# A nanobody against a WYL domain-containing protein

The binder covers a patch of strands and adjoining loops on a WYL domain-containing protein from Pseudomonadota, where valine and isoleucine side chains lie among charged glutamates and lysines. All structures here are computed, and each edit's effect is inferred from the predicted interface rather than measured.

Target sequence: MWSDEQKFEVVIKVTNVVAEYFQRRDLIVGQVIEKELIDGGLIISSKVSHKNEILPVVQYWLPHLRIISPENLQQELEAKMKKYLGI

Starting nanobody: QVQLVESGGGLVQAGGSLRLSCAASGSIDSDNRMGWYRQAPGKQRELVAAINTRGRIVYADSVKGRFTISRDNAKNTVYLQMNSLKPGDTAVYYCNLWDFTTYDVETYWGQGTQVTVSS

A model of the two together, with the target as the first chain:
């Protein structure tokens, strides 16, 4: 046993536009579909040890994934996008 | 608007037990998840246990066999029975609710209750 990594939970909303990709396979480590929304979107969760296990996936699928929790990760993502856009 | 009120925290000796309660009030959808997270100084908030309205339960590996989560759906109240407490369980414990609305999820947090386990 080399280390105990503290994992934290991430909750993500997936729009109906891309939901079928997440239903057909796990695109996020330890992906759990918590709810299928009436419009065809998804609420999913994941346990990760580091934000780098989740942020690249969320960035790849923008604007169809939004981090609901922890809010600081969504805020970090939004700050990166604002810096890129010069706003 | 939803409010979460925790109770049951306190100081206990190692090996002891505590029972936490969290009552949710307000307009809450019939499909939801309630649970407990904890945060020790300098650490990230971590999931301890959660239970949804259909009875699906998850536990952190560090508490399995020692902690038991249950809920009363009619009262929108979740309970955490914490047995065989260890100094490493010392943290602020937060009640959490995921309320699955028609098109989204809304998340709510309690103010937290301190649990201190002395050796």
């Amino acid at each position: 046993m080399w280390s105990d990594e503290q994992k934290f939970e991430v909750v993500i909303k997936v729009t109906n536009v891309v939901a079928e990709y997440f239903q057909r396979r796990d695109l996020i480590v330890g992906q759990v579909i918590e709810k299928e929304l009436i419009d065809g979107g998804l609420i999913i969760s994941s346990k990760v040890s580091h934000k780098n296990e989740i942020l690249p996936v969320v960035q790849y699928w923008l604007p169809h994934l939004r981090i609901i929790s922890p809010e600081n990760l969504q805020q970090e993502l939004e700050a990166k996008m604002k810096k890129y856009l010069g706003i | 608007q939803v409010q979460l009120v925790e109770s049951g925290g306190g100081l206990v000796q190692a090996g002891g037990s505590l029972r936490l309660s969290c009552a949710a009030s307000g307009s809450i959808d019939s499909d939801n998840r309630m649970g407990w997270y904890r945060q020790a100084p300098g650490k990230q908030r971590e999931l301890v246990a959660a239970i949804n309205t259909r009875g699906r339960i998850v536990y952190a590996d560090s508490v399995k066999g020692r902690f038991t989560i249950s809920r009363d759906n009619a009262k929108n109240t979740v309970y955490l029975q914490m047995n065989s407490l260890k100094p490493g369980d010392t943290a602020v414990y937060y009640c959490n609710l995921w309320d699955f609305t028609t098109y989204d999820v809304e998340t709510y947090w309690g103010q937290g209750t301190q649990v201190t386990v002395s050796s």

Numbering is sequential along each chain, with no antibody scheme applied. Each round edits the parent, the best design so far.

## CDR3 and the charges of CDR1

Problem: In round 1, does F100Y with T107Y, both in CDR3, weaken the predicted interaction?

Solution: Yes, it is predicted to weaken it greatly. The parent's F100 rests against target E34, K35 and I43, while its T107 only grazes target I68. The variant has no reliable placement, so neither tyrosine can be singled out.

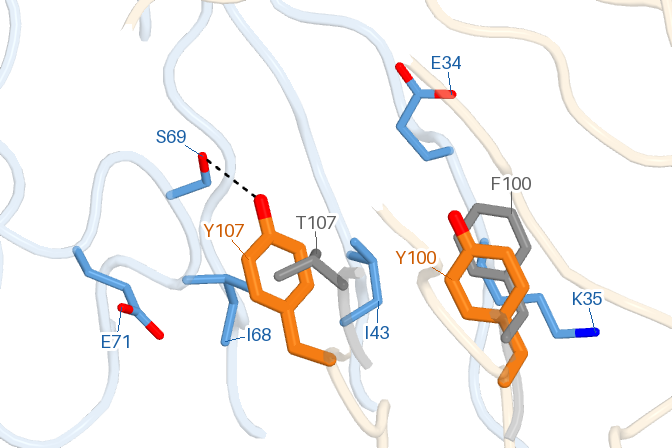
F100Y and T107Y with target E34, K35, I43 and I68; old side chains are gray, new ones orange and target residues blue. Here and below, any dashes link polar atoms that lie close in one sampled model; a bond that most other predictions lack is treated as absent in the text.

Problem: For round 2, I'm deciding whether to order D31E with F100W. Is it predicted to bind better or worse than the parent?

Solution: Worse; predicted binding drops. The parent's D31, in CDR1, forms a salt bridge with target K35, which F100 also touches. Enlarging both may crowd that lysine, but the variant's position is too uncertain to tell.

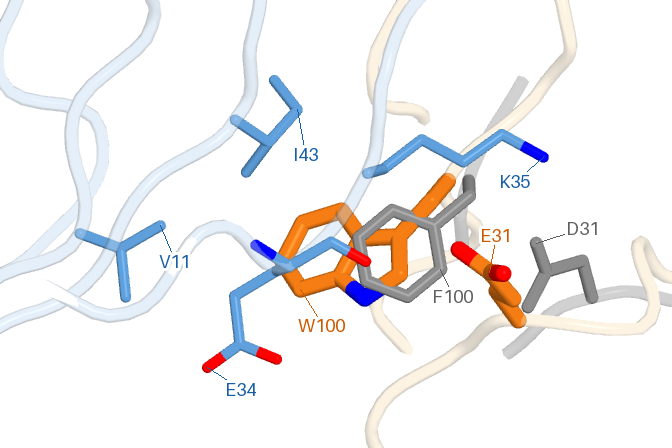
F100W and D31E with target E34, K35 and I43.

Problem: How does binding shift, if at all, with R33H in round 3?

Solution: It is predicted to shift far downward. The binder's R33, in CDR1, forms a salt bridge with target E9. Histidine is shorter and mostly uncharged, so it probably cannot sustain that pairing, and no dependable complex emerges.

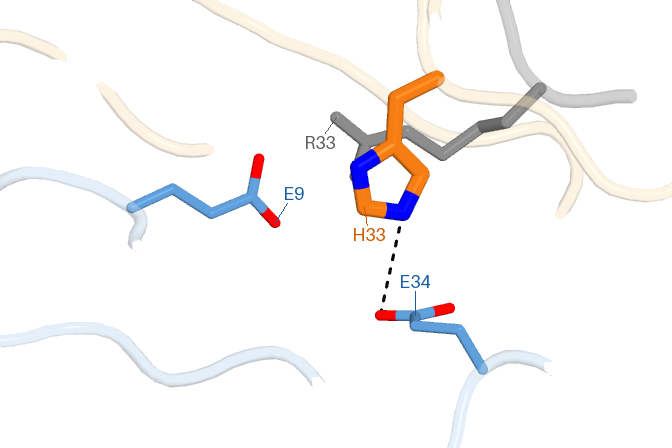
R33H with target E9 and E34.

Problem: Is round 4's Y103Q with D104Q affinity-enhancing, affinity-reducing or neutral in the model?

Solution: Strongly affinity-reducing, as modelled. In the parent's CDR3, Y103 makes a backbone hydrogen bond to target K13 and leans on D39, while D104 forms a salt bridge with K13. The variant's placement is uncertain. Losing the negative charge is a plausible cause, though untested alone.

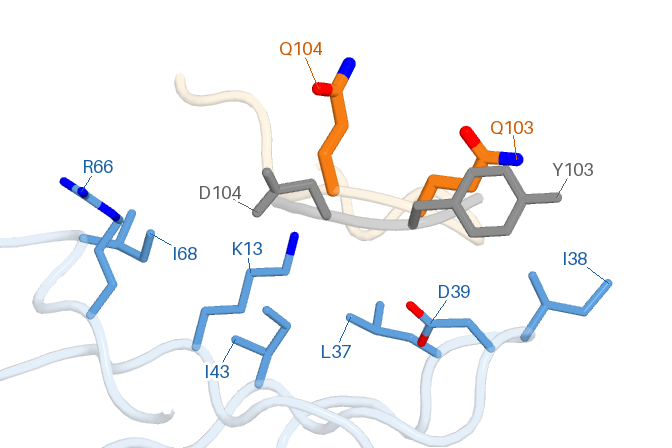
Y103Q and D104Q with target K13, I38 and D39.

Problem: Would Y103T, in round 5, help or hurt the interaction?

Solution: Help, by prediction, and it becomes the parent. The binder's T103 keeps the backbone hydrogen bond to target K13, which needs no aromatic ring, but gives up the packing on D39. These contacts do not explain the gain.

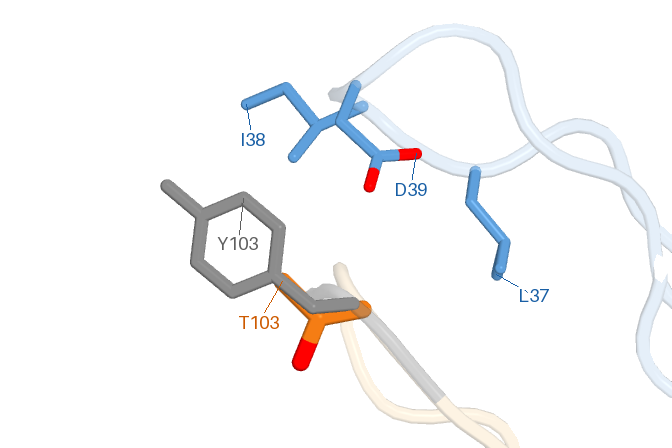
Y103T with target L37, I38 and D39.

## The strand face around target V11

Problem: Where does round 6's W98M with E106V fall: stronger binder, weaker binder or no change?

Solution: No real change is predicted, so the parent stays. In CDR3, W98 spans target E9, V11, E34 and S45, whereas M98 keeps only V11. Binder position 106 makes no lasting contact either way. New contacts may compensate: binder R33 pairs with target E34, L47 meets E9, and T103 meets D39.

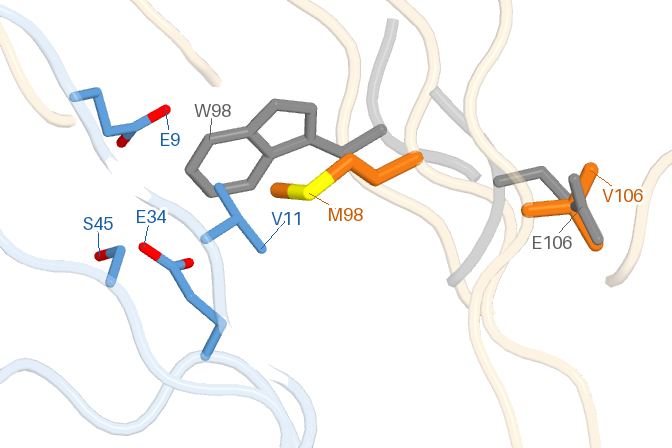
W98M and E106V with target E9, V11, E34 and S45.

Problem: Does W98R with V105Y, in round 7, weaken the interaction?

Solution: Yes, the prediction is much weaker, with no trustworthy arrangement. The parent's W98 covers target V11, and its V105, also in CDR3, nestles against I43 and I68. Either a charge or a bulky ring could disturb this nonpolar patch.

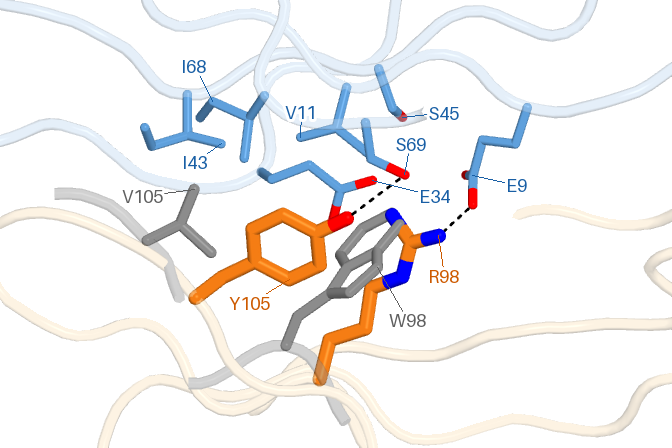
W98R and V105Y with target V11, I43 and I68.

Problem: Is round 8's W98L expected to bind better or worse than the parent?

Solution: Neither; predicted binding is about the same, and the edit is not kept. L98 retains only target V11, and the binder shifts. Its Y37 trades a hydrogen bond to target E9 for one to S69, and its backbone bonds from Q44 to Q6 and T103 to K13 disappear. New salt bridges, from binder D29 to target K35 and R56 to E9, may offset this.

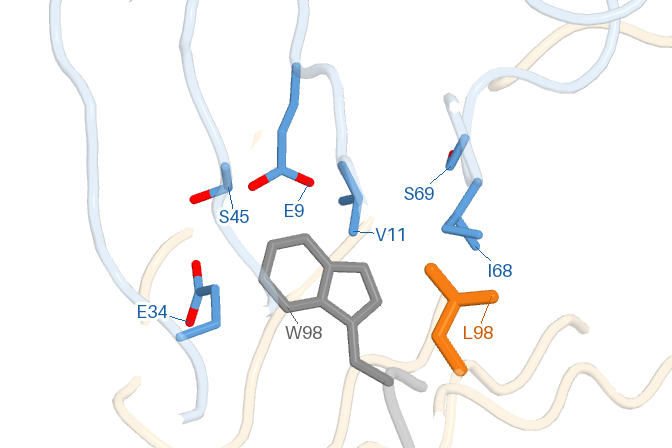
W98L with target E9, V11, E34 and S69.

Problem: How does binding shift with W98M and T107I in round 9?

Solution: It shifts upward in the prediction, giving a new parent. M98 again keeps target V11, and binder R33 again gains E34. Where T107 merely brushes target I68 and S69, I107 packs against V11 and I68. Since W98M brings no gain alongside E106V, this added nonpolar contact is the likely benefit, although T107I is never tested alone.

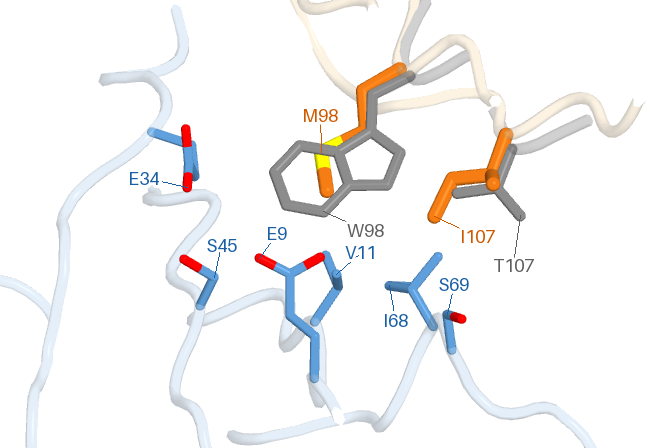
W98M and T107I with target V11, E34 and I68.

## The CDR3 loop and CDR2

Problem: How would you classify round 10's F100Y: affinity-enhancing, affinity-reducing or neutral?

Solution: Affinity-reducing, by prediction. The binder's Y100 still touches target K35 and I43 but loses E34, while binder T103 picks up D39. Only a hydroxyl is added, which suggests the site prefers a wholly nonpolar ring.

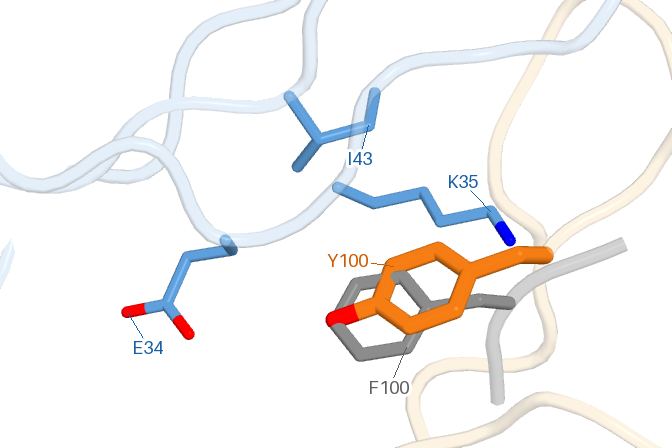
F100Y with target E34, K35 and I43.

Problem: Would Y59H, in round 11, help or hurt?

Solution: Neither, really, in the model, so the parent stands. The binder's Y59, in CDR2, hardly reaches target K47, and H59 makes a backbone hydrogen bond to it. That bond at the rim appears to add little.

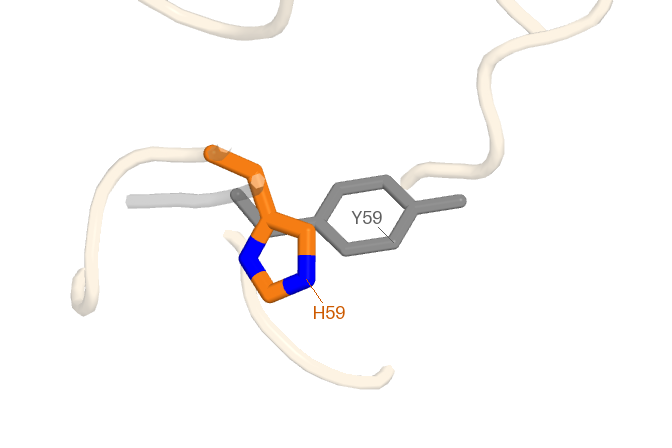
Y59H, with no target residue near enough to be drawn.

Problem: Which bin suits round 12's D29S with T102G: stronger binder, weaker binder or no change?

Solution: Stronger binder, as computed, and both edits carry forward. Binder position 29, in CDR1, has no persistent contact before or after. In CDR3, G102 loses threonine's packing on target I38 but keeps the hydrogen bond between their backbones. Binder M98 gains target E34, and T103 gains D39. Glycine may let the loop settle, but neither edit is isolated.

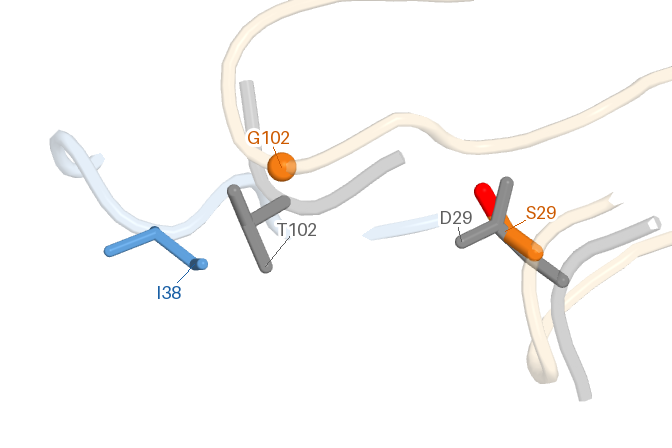
T102G and D29S with target I38.

## The charged residues and the loop at target I38

Problem: Does R33P with R56Q, in round 13, weaken the interaction?

Solution: Yes, severely in the prediction, and the variant has no clear placement. The parent's R33 forms salt bridges with target E9 and E34, and its R56, in CDR2, pairs with E34. Both positive charges vanish, and proline may also strain the backbone.

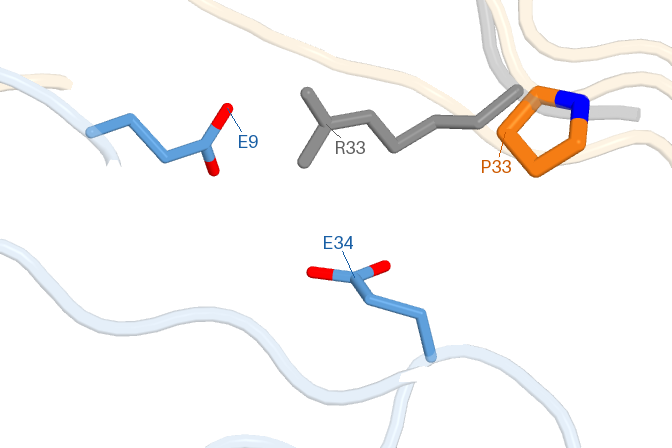
R33P laid onto the parent's pose, with target E9 and E34.

Problem: Should I expect round 14's G102D with I107T to bind better or worse?

Solution: Much worse; predicted binding falls steeply. The binder's D102 keeps the backbone bond to target I38 and adds packing there, but T107 loses V11 and only skims I68. The lost nonpolar contact may be responsible, as may a negative charge placed near target D39.

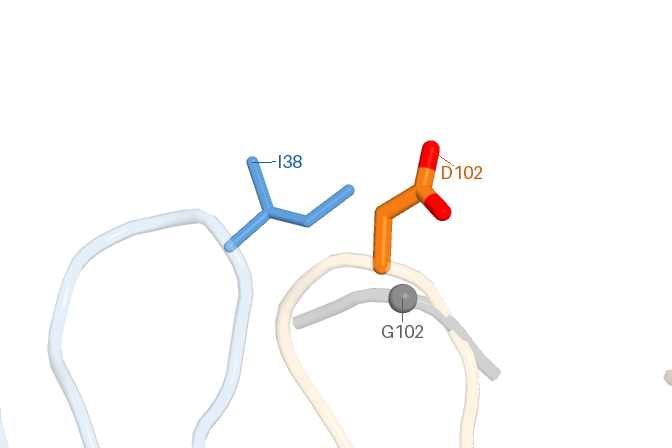
G102D with target I38.

Problem: Which way does binding shift with R33G and R56Q in round 15?

Solution: Far downward, as predicted, with no credible complex. Neither new residue can replace the binder arginines' salt bridges to target E9 and E34. Histidine, proline and glycine variants at 33 all fare badly, pointing to the lost arginine as a shared cause. R56Q's share is unknown.

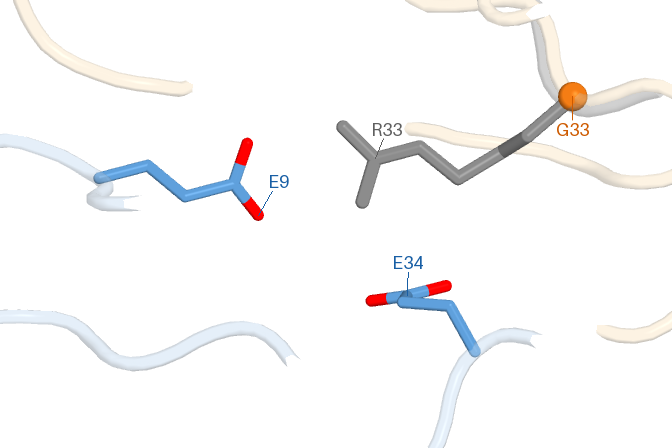
R33G laid onto the parent's pose, with target E9 and E34.

Problem: Is round 16's M98L with T103Y affinity-enhancing, affinity-reducing or neutral?

Solution: Neutral in the model, and neither edit is kept. The binder's L98 loses target E34 and scarcely meets V11. Y103 lies against target I38 and D39 without the backbone bond to K13, and framework E46 loses its hydrogen bond to target Q6. The ring's packing may compensate, so threonine's earlier advantage may depend on its surroundings.

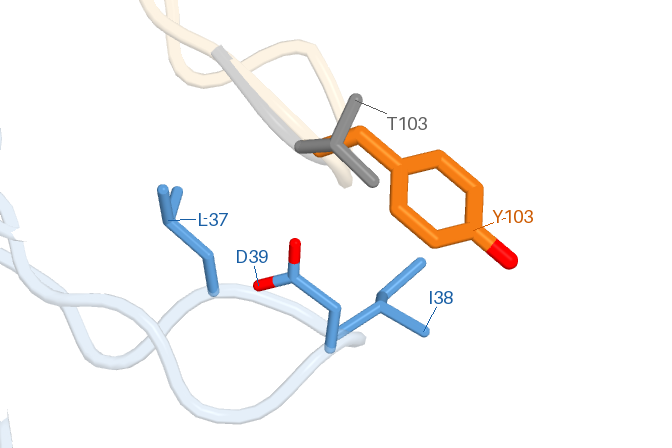
T103Y with target L37, I38 and D39.

Problem: Would F100K, in round 17, help or hurt?

Solution: Hurt, and badly, according to the prediction, which finds no settled placement. Lysine might seem to suit target E34, but the binder's F100 also covers K35 and I43. The edit probably sacrifices nonpolar packing while bringing like charges together.

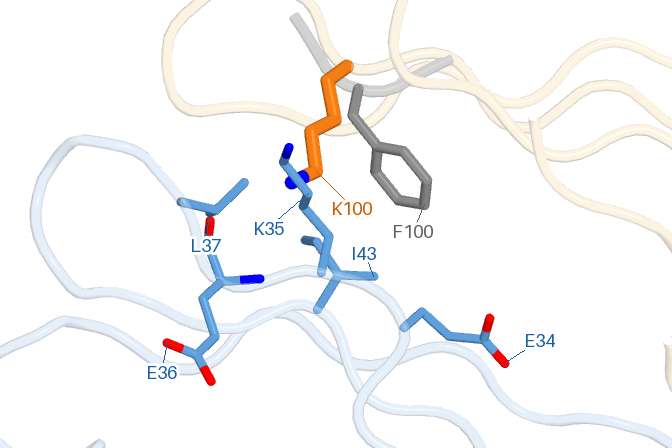
F100K laid onto the parent's pose, with target E34, K35 and I43.

Problem: Does round 18's D31E with T103S count as a stronger binder, a weaker binder or no change?

Solution: No appreciable change is predicted, so the parent remains. The binder's E31 keeps the salt bridge to target K35, though not the packing, and S103 preserves threonine's contacts with K13 and D39. Binder E46 loses its bond to target Q6. Tolerance of D31E here hints that F100W is the costlier edit in round 2.

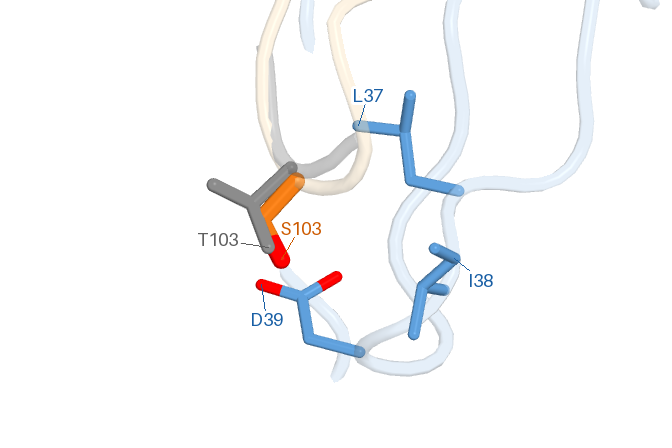
T103S with target L37, I38 and D39.

Problem: Does G102E with V105F, in round 19, weaken the interaction?

Solution: Yes, the predicted loss is large, and the binder cannot be placed with certainty. The parent's G102 bonds to target I38 through the backbone, and V105 fits against I43 and I68. Both grow considerably, so crowding at either is plausible.

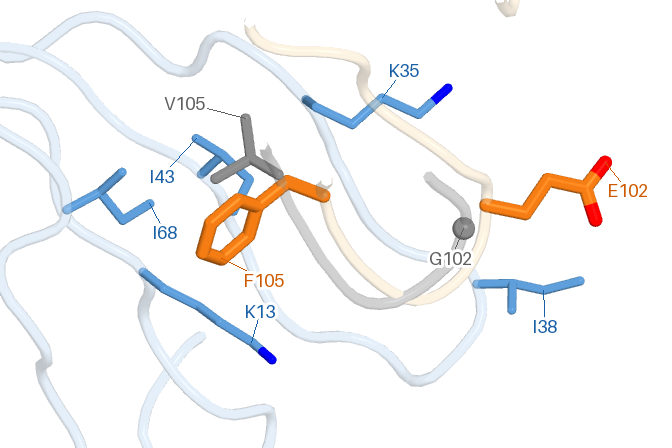
V105F and G102E with target I38, I43 and I68.

## What this surface wants

The best design comes from round 12 and carries D29S, W98M, T102G, Y103T and T107I. It is predicted to bind far better than the start, with a confidently modelled interface.

Final sequence: QVQLVESGGGLVQAGGSLRLSCAASGSISSDNRMGWYRQAPGKQRELVAAINTRGRIVYADSVKGRFTISRDNAKNTVYLQMNSLKPGDTAVYYCNLMDFTGTDVEIYWGQGTQVTVSS

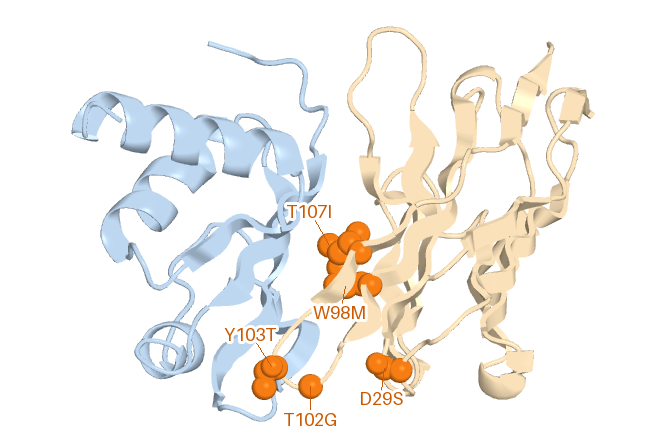
The final complex, with the target pale blue, the binder pale orange and side chains that differ from the start as orange spheres.

The predictions favor nonpolar CDR3 side chains over target V11, I43 and I68: phenylalanine at binder position 100, valine at 105 and isoleucine at 107. Position 98 accepts several uncharged, hydrophobic residues. Around this core they favor complementary charges, above all binder R33 facing target E9 and E34, along with R56 at E34, D104 at K13 and an acidic residue at 31 for K35. Small residues at 102 and 103 suit the backbone bonds to target I38 and K13.

They disfavor losing R33 or replacing F100 with tyrosine or lysine. With less certainty, since these come only in paired edits, they also disfavor tryptophan at 100, arginine at 98, acidic residues at 102, aromatic rings at 105, and removing the charge at 56 or 104.